Q: The target is an HPt domain-containing protein from Gammaproteobacteria: MLMVWNRTLTGNDPQIEALCRRYIASLGDKRAALEAAWRGCCADGDRESALRELASLAHRLAGSAGSYGFDELGLQARNVDRLASILLANPASTAGKNLAFEVTGLLDAIDAARQQS

The starting minibinder is: QSLLSKGYFPIRVPVDPYDGNYGEYYVPFKNKKLAIKFLELYTQAVDSGYVDDDDDDDDDIPPVVIVEDEEEVRRLARRLRRRLFRRRR

The two are predicted to dock like this:
């Protein structure tokens, strides 16, 4: 049974549940895009462009996840967005040392959100 | 008093989407149809990543009033999207 994130306030509404399921289904593509952007950050080539894409994807996810009750997912996305943005502004920053760990955490949070269905 | 007992449909909306700040902020919608339309519009706008450069009159905190029609749904979704993608320069 798909879990309705705002059950206390909206009840067990089939249309709200369908929206939540559609949001969860979209997380697969978002995960793939985040993973691809991260691989670009770690590869030879235009690392700045890949880092911008990673930050952009994380920023958008942080902007929507809370509306569907995925607070932990939103927080992890915000963390990745913040670290990537610091590194974009200052490539010498030590933020890069933590970015891999936070990206792993974000991908895990997506996986956890998908398993709650 | 409960908004649900009056038939309003509350949806969790970010206090400040730029910082991912959701808090416990809920906007009441006149009915379920409007609430669903808001979620669809806002999520689609956020996922697209498109940023409209147009100047707009009101980037202030979201209104506390009830969202009563589709134009108000569109206005709210547009305002939140613009705040999410605002430039800090």
């Amino acid at each position: 049974m798909l879990m309705v994130w705002n059950r206390t306030l909206t009840g067990n509404d089939p249309q709200i549940e369908a929206l939540c399921r559609r949001y969860i289904a979209s997380l697969g593509d978002k995960r793939a895009a985040l993973e691809a952007a991260w691989r670009g950050c770690c590869a030879d080539g235009d690392r700045e462009s890949a880092l911008r894409e990673l930050a952009s994807l994380a920023h958008r996810l942080a902007g929507s996840a809370g509306s569907y009750g995925f607070d932990e997912l939103g927080l992890q996305a915000r963390n990745v967005d913040r670290l990537a943005s610091i590194l974009l502004a200052n490539p010498a920053s030590t933020a890069g040392k933590n970015l891999a760990f936070e990206v792993t955490g974000l991908l895990d949070a997506i996986d956890a959100a998908r398993q709650q269905s | 008093q409960s908004l649900l007992s009056k038939g309003y449909f509350p949806i969790r909306v970010p206090v400040d989407p730029y910082d991912g700040n959701y808090g416990e902020y809920y906007v009441p919608f006149k009915n379920k149809k409007l609430a669903i339309k808001f979620l669809e519009l806002y999520t689609q706008a956020v996922d697209s990543g498109y940023v409209d450069d147009d100047d707009d009159d009101d980037d202030d905190i979201p209104p506390v009033v009830i969202v009563e029609d589709e134009e108000e749904v569109r206005r709210l979704a547009r305002r939140l999207r613009r705040r999410l993608f605002r430039r800090r320069r």

A: All structures and changes in binding here are computed predictions, unconfirmed by measurement.

Q: The first trial gives the binder methionine in place of Pro10, isoleucine in place of Lys32, tryptophan in place of Asp47 and glutamate in place of Phe85. What happens to binding?

A: Predicted binding is greatly impaired, with no reliable pose. Lys32 and Asp47 give up salt bridges to target Asp13 and Lys30, which uncharged replacements cannot form, though no substitution can be blamed alone.

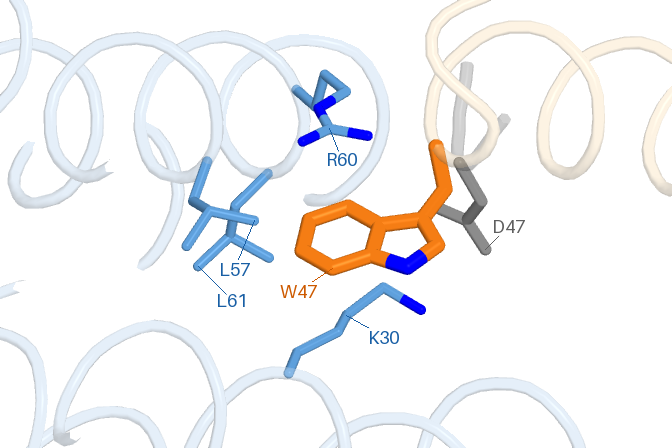
Tryptophan in place of Asp47, old side chain gray and new orange, with target Lys30 and Arg60 in blue. Only one of the repeated predictions is pictured each time, with dashes for its possible hydrogen bonds; a bond that most other predictions lack is treated as absent in the text.

Q: With glutamate in place of Leu39 and valine in place of Asp47, is the binder a weaker or stronger partner?

A: Much weaker, the prediction suggests, and its placement is uncertain. Glutamate probably brings charge against the target's hydrophobic Leu19, while valine cannot pair with its Lys30.

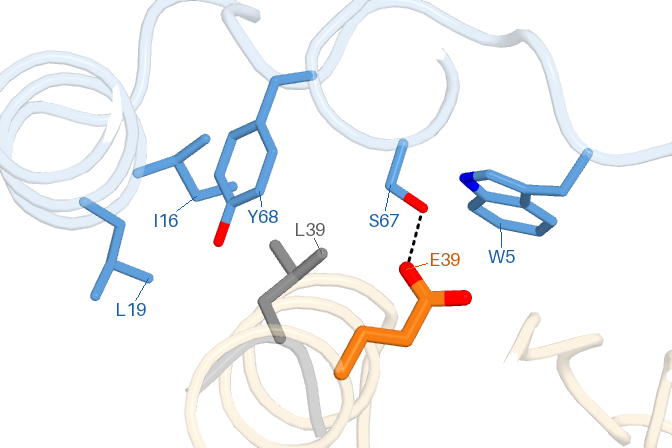
Glutamate in place of Leu39, with target Ile16 and Leu19.

Q: Pick the word for histidine in place of Tyr22 and tyrosine in place of Phe85: stronger or weaker?

A: Weaker, as modelled. The pose shifts, and position 22 loses hydrogen bonds to target Gly63, Ser64 and Ser67. Tyr85 preserves the packing against target His59 and Arg60.

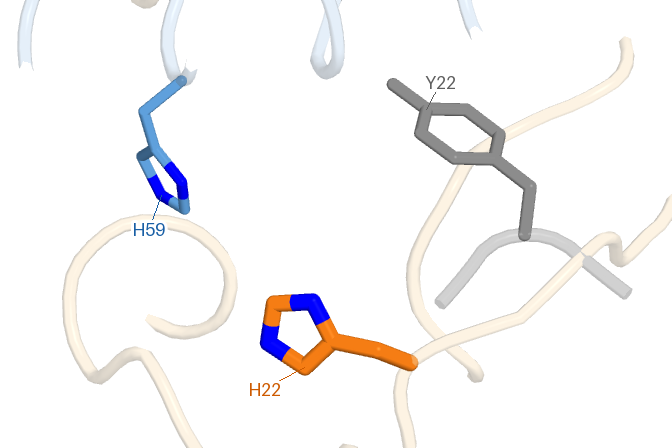
Histidine in place of Tyr22, old binder overlaid on the new pose, with target His59.

Q: Do tyrosine in place of Pro10, threonine in place of Val13, phenylalanine in place of Ile36 and proline in place of Leu39 impair binding?

A: Yes, severely, in a prediction that yields no dependable pose. Proline may disrupt the binder's first helix, where Ile36 and Leu39 ordinarily cover target Leu19.

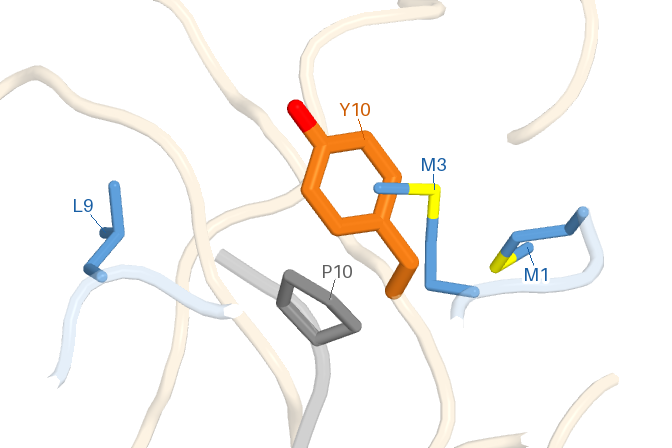
Tyrosine in place of Pro10, with target Met3 and Leu9.

Q: Which way does binding move with valine in place of Leu4, tryptophan in place of Asp47 and glycine in place of Leu84?

A: Sharply downward, as computed, leaving the arrangement unresolved. Glycine removes the side chain resting on target His59 and Gly63, and tryptophan again sacrifices a salt bridge.

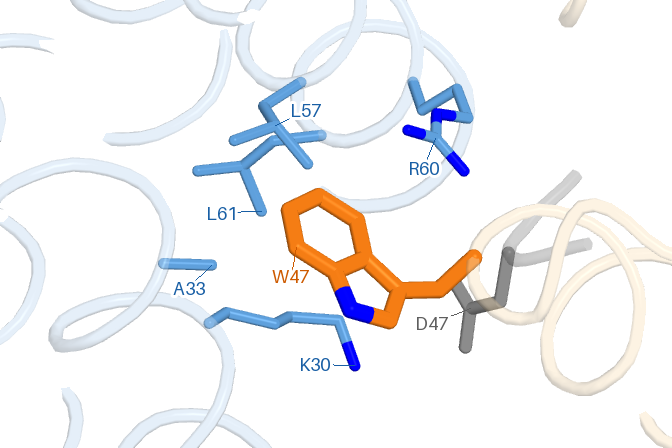
Tryptophan in place of Asp47, with target Lys30 and Arg60.

Q: Explain the effect of asparagine in place of Ser2, phenylalanine in place of Tyr42, alanine in place of Ser48 and isoleucine in place of Leu84.

A: They impair predicted binding. Ile84 keeps leucine's contacts, but Phe42 lacks the hydroxyl that bonds to the target's Gly63 backbone, a possible contributor.

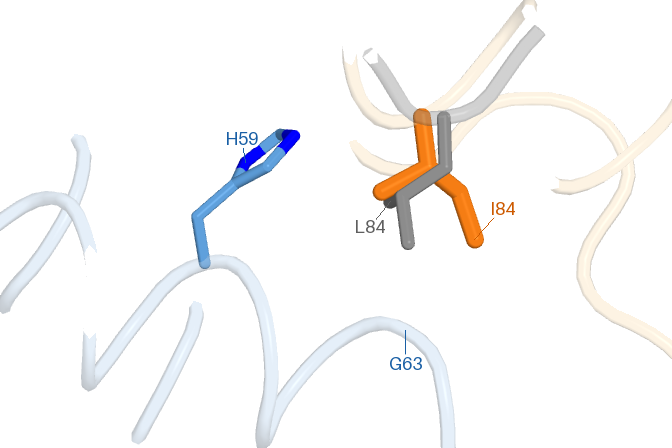
Isoleucine in place of Leu84, with target His59 and Gly63.

Q: Do tyrosine in place of Pro10, phenylalanine in place of Leu39 and tyrosine in place of Phe85 make a weaker or stronger partner?

A: A far weaker one is predicted. Yet Phe39 reaches beyond target Leu19 to Met3, Trp5, Ser67 and Tyr68. Packing on target Leu9 and Arg60 disappears at the other substituted positions, but the contacts hardly explain so large a decline.

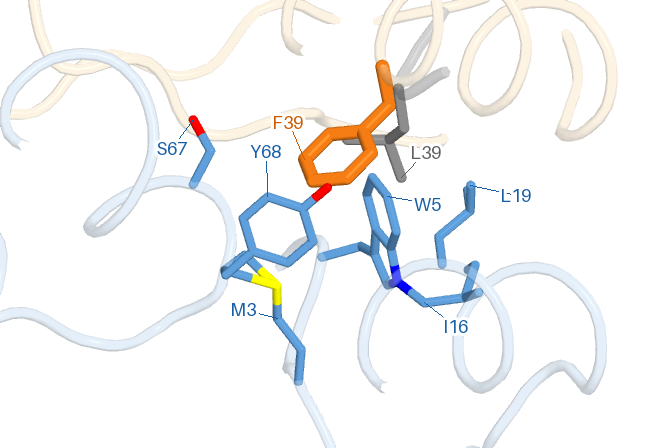
Phenylalanine in place of Leu39, with target Trp5, Leu19 and Tyr68.

Q: Stronger or weaker: threonine in place of Pro14, leucine in place of Pro28, glutamate in place of Lys33 and histidine in place of Leu84?

A: Stronger by prediction, so this becomes the current lead. His84 retains leucine's packing on target His59 and Gly63, and its polar ring adds hydrogen bonds to both. The pose shifts: binder Asp16 gains a salt bridge to target Arg78, while binder Tyr42 loses its hydrogen bond. The four substitutions share the credit.

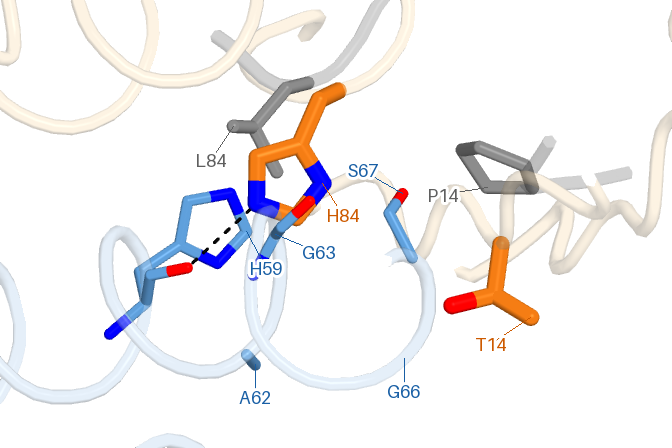
Histidine in place of Leu84 and threonine in place of Pro14, with target His59 and Gly63.

Q: Do histidine in place of Ile11 and methionine in place of Ile36 impair the current lead's binding?

A: No, predicted binding improves, and both carry forward. Where Ile11 only grazes the target, His11 pairs backbone to backbone with its Trp5 and rests against its Ser67. Flexible Met36 keeps target Gln15 and Ile16 and also reaches Leu19.

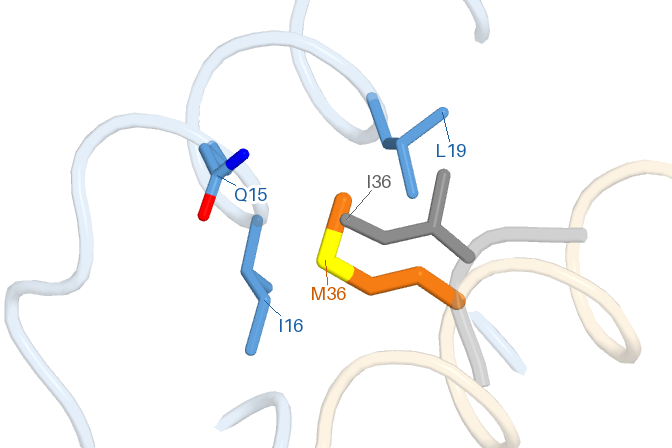
Methionine in place of Ile36, with target Gln15, Ile16 and Leu19.

Q: Give the direction for tyrosine in place of Phe9, arginine in place of His11, phenylalanine in place of Leu39 and glutamate in place of Asp47.

A: Steeply downward in the model, with no trustworthy pose. Glutamate conserves charge but may be too long for Asp47's links to target Lys30 and Ser64; the other enlarged side chains could also interfere.

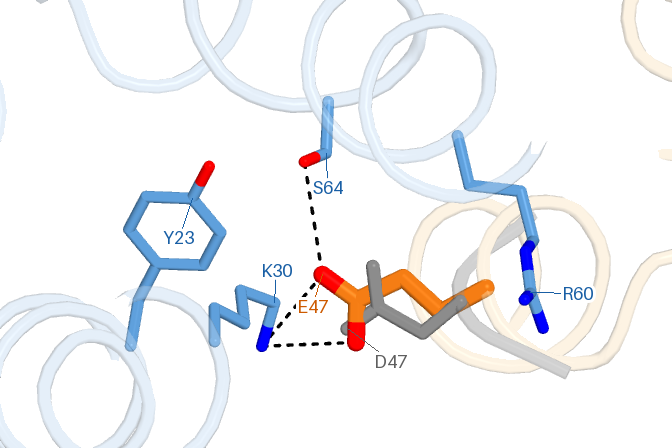
Glutamate in place of Asp47, with target Lys30 and Ser64.

Q: What do phenylalanine in place of Tyr8, leucine in place of Val27, aspartate in place of Ser48 and leucine in place of Phe85 do?

A: They greatly impair modelled binding. Leu85 only skims target His59 and Arg60, whose flat groups may prefer an aromatic neighbor. The other positions have little contact before or after.

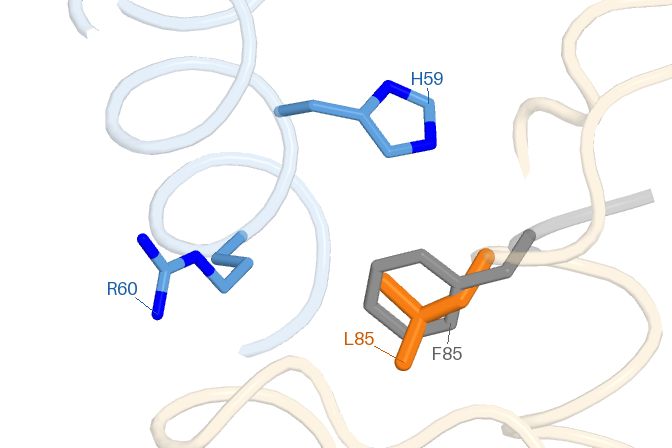
Leucine in place of Phe85, with target His59 and Arg60.

Q: Is the binder a weaker or stronger partner with glutamine in place of Tyr8, histidine in place of Tyr18 and asparagine in place of Tyr42?

A: Much weaker, it appears from the prediction. Position 18 lets go of target His59 and the pose moves. A new salt bridge between binder Arg88 and target Asp81 apparently cannot compensate.

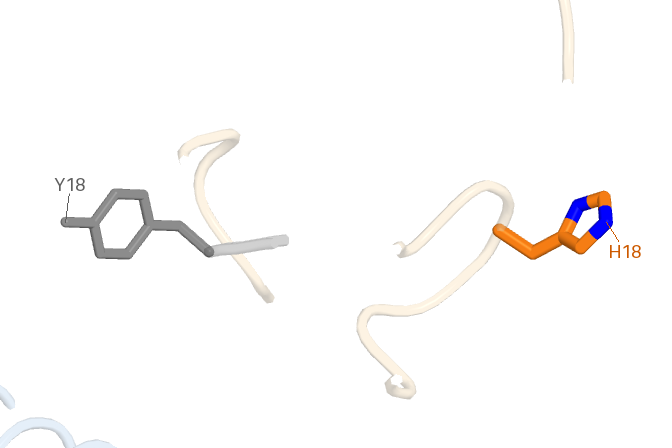
Histidine in place of Tyr18, old binder overlaid on the new pose.

Q: Choose stronger or weaker for tyrosine in place of Pro10, tryptophan in place of Tyr22, leucine in place of Thr43 and aspartate in place of Val46.

A: Far weaker, as computed, without a credible pose. Leucine cannot reproduce Thr43's hydrogen bond to target Tyr68, and aspartate may poorly replace valine's packing on target Arg60 and Gly63.

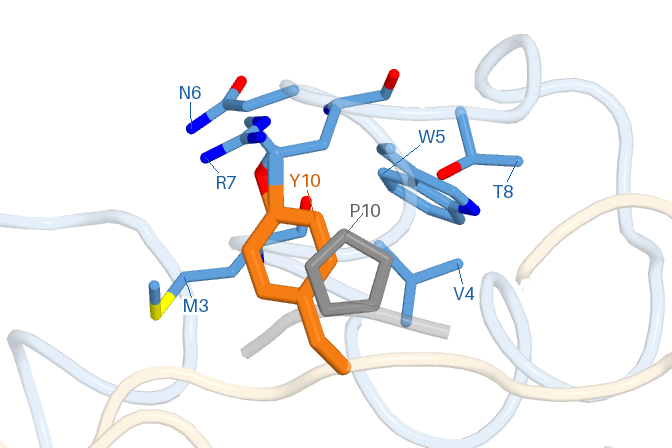
Tyrosine in place of Pro10, with target Val4, Trp5 and Arg7.

Q: Do glutamate in place of Tyr8, glutamine in place of Tyr22 and serine in place of Met36 impair binding?

A: Yes, a large loss is expected, and no clear pose emerges. Serine is probably too small and polar to cover target Ile16 and Leu19 as methionine does.

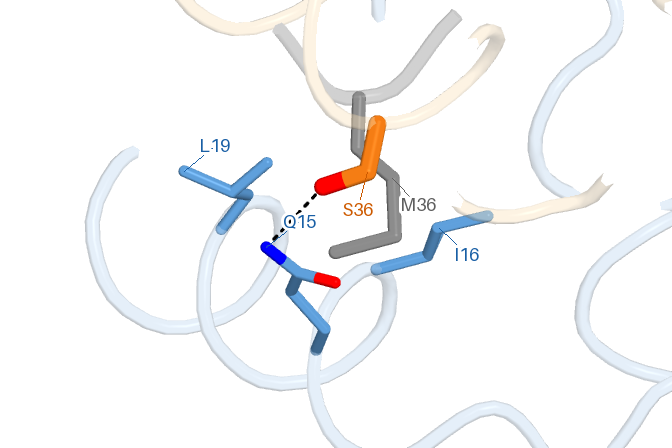
Serine in place of Met36, with target Gln15, Ile16 and Leu19.

Q: Which direction does binding take with glutamate in place of Pro17 and arginine in place of Tyr22?

A: Strongly downward, by prediction. Both original residues touch the target only lightly. Arg22 gains a salt bridge to target Asp71 but approaches its Arg78, where repulsion may offset the gain. Binder Tyr18 also leaves target His59.

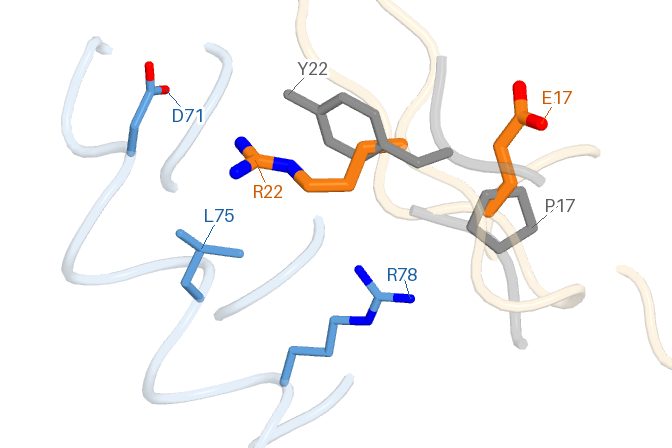
Arginine in place of Tyr22 and glutamate in place of Pro17, old binder overlaid on the new pose, with target Asp71 and Arg78.

Q: Explain what tyrosine in place of Asp16, isoleucine in place of Met36 and alanine in place of Arg81 do.

A: They enhance predicted binding and join the current lead. Tyr16 trades a salt bridge with target Arg78 for packing across Ala62, Leu75 and Arg78, a partly nonpolar patch that plausibly suits a ring. Binder Tyr42 and His84 regain hydrogen bonds to target Gly63. Ile36 gives up target Leu19, and position 81 still makes no steady contact.

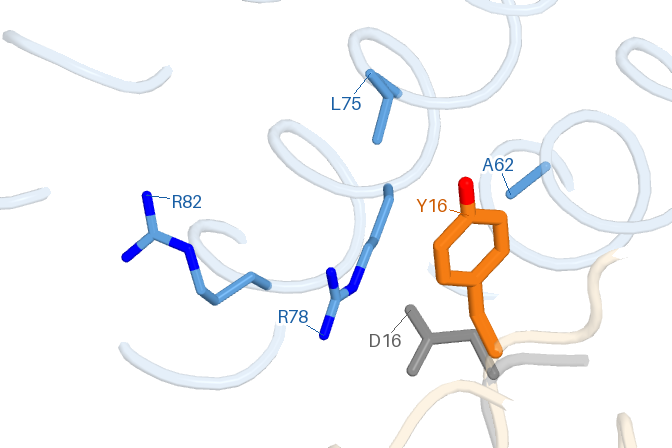
Tyrosine in place of Asp16, with target Ala62, Leu75 and Arg78.

Q: Do phenylalanine in place of Val27, arginine in place of Glu33, serine in place of Tyr42 and leucine in place of Phe85 give a weaker or stronger partner?

A: Much weaker, the model suggests. Ser42 bonds to target Ser67 but loses tyrosine's hold on target Gly63, and Leu85 again merely brushes target His59 and Arg60.

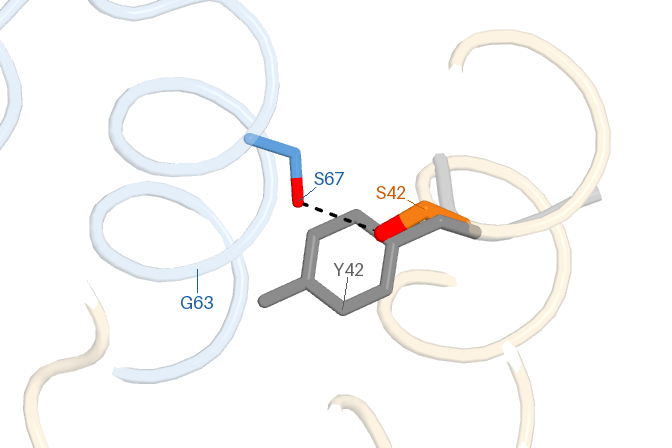
Serine in place of Tyr42, with target Gly63 and Ser67.

Q: Which design is best overall?

A: The current lead, predicted to bind far better than the start, carries the new His11, Thr14, Tyr16, Leu28, Glu33, Ala81 and His84: QSLLSKGYFPHRVTVYPYDGNYGEYYVLFKNKELAIKFLELYTQAVDSGYVDDDDDDDDDIPPVVIVEDEEEVRRLARRLARRHFRRRR

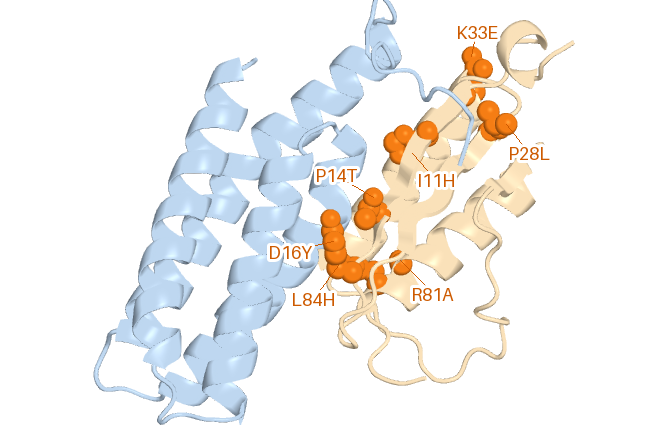
The final complex, target pale blue and binder pale orange, with changed side chains as orange spheres.

Q: What does this target want from a binder?

A: Along the binder's first helix, the predictions favor aliphatic side chains at 36 and 39 against target Ile16 and Leu19, hydroxyls at Tyr42 and Thr43 for target Gly63 and Tyr68, and compact Val46 against target Arg60. Binder Arg12, Lys32 and Asp47 supply opposite charges for target Asp71, Asp13 and Lys30.

They also favor rings: Tyr18, hydrogen-bonding His84 and Phe85 around target His59, His11 on target Ser67, and Tyr16 beside target Leu75 and Arg78. Nonpolar Pro10 and Leu28 cover target Trp5.

They disfavor replacing binder Asp47, shrinking Tyr42 or Phe85, putting charge, proline or a ring at 39, and bringing positive charge near target Arg78. Because the substitutions always come in groups, each preference remains an inference.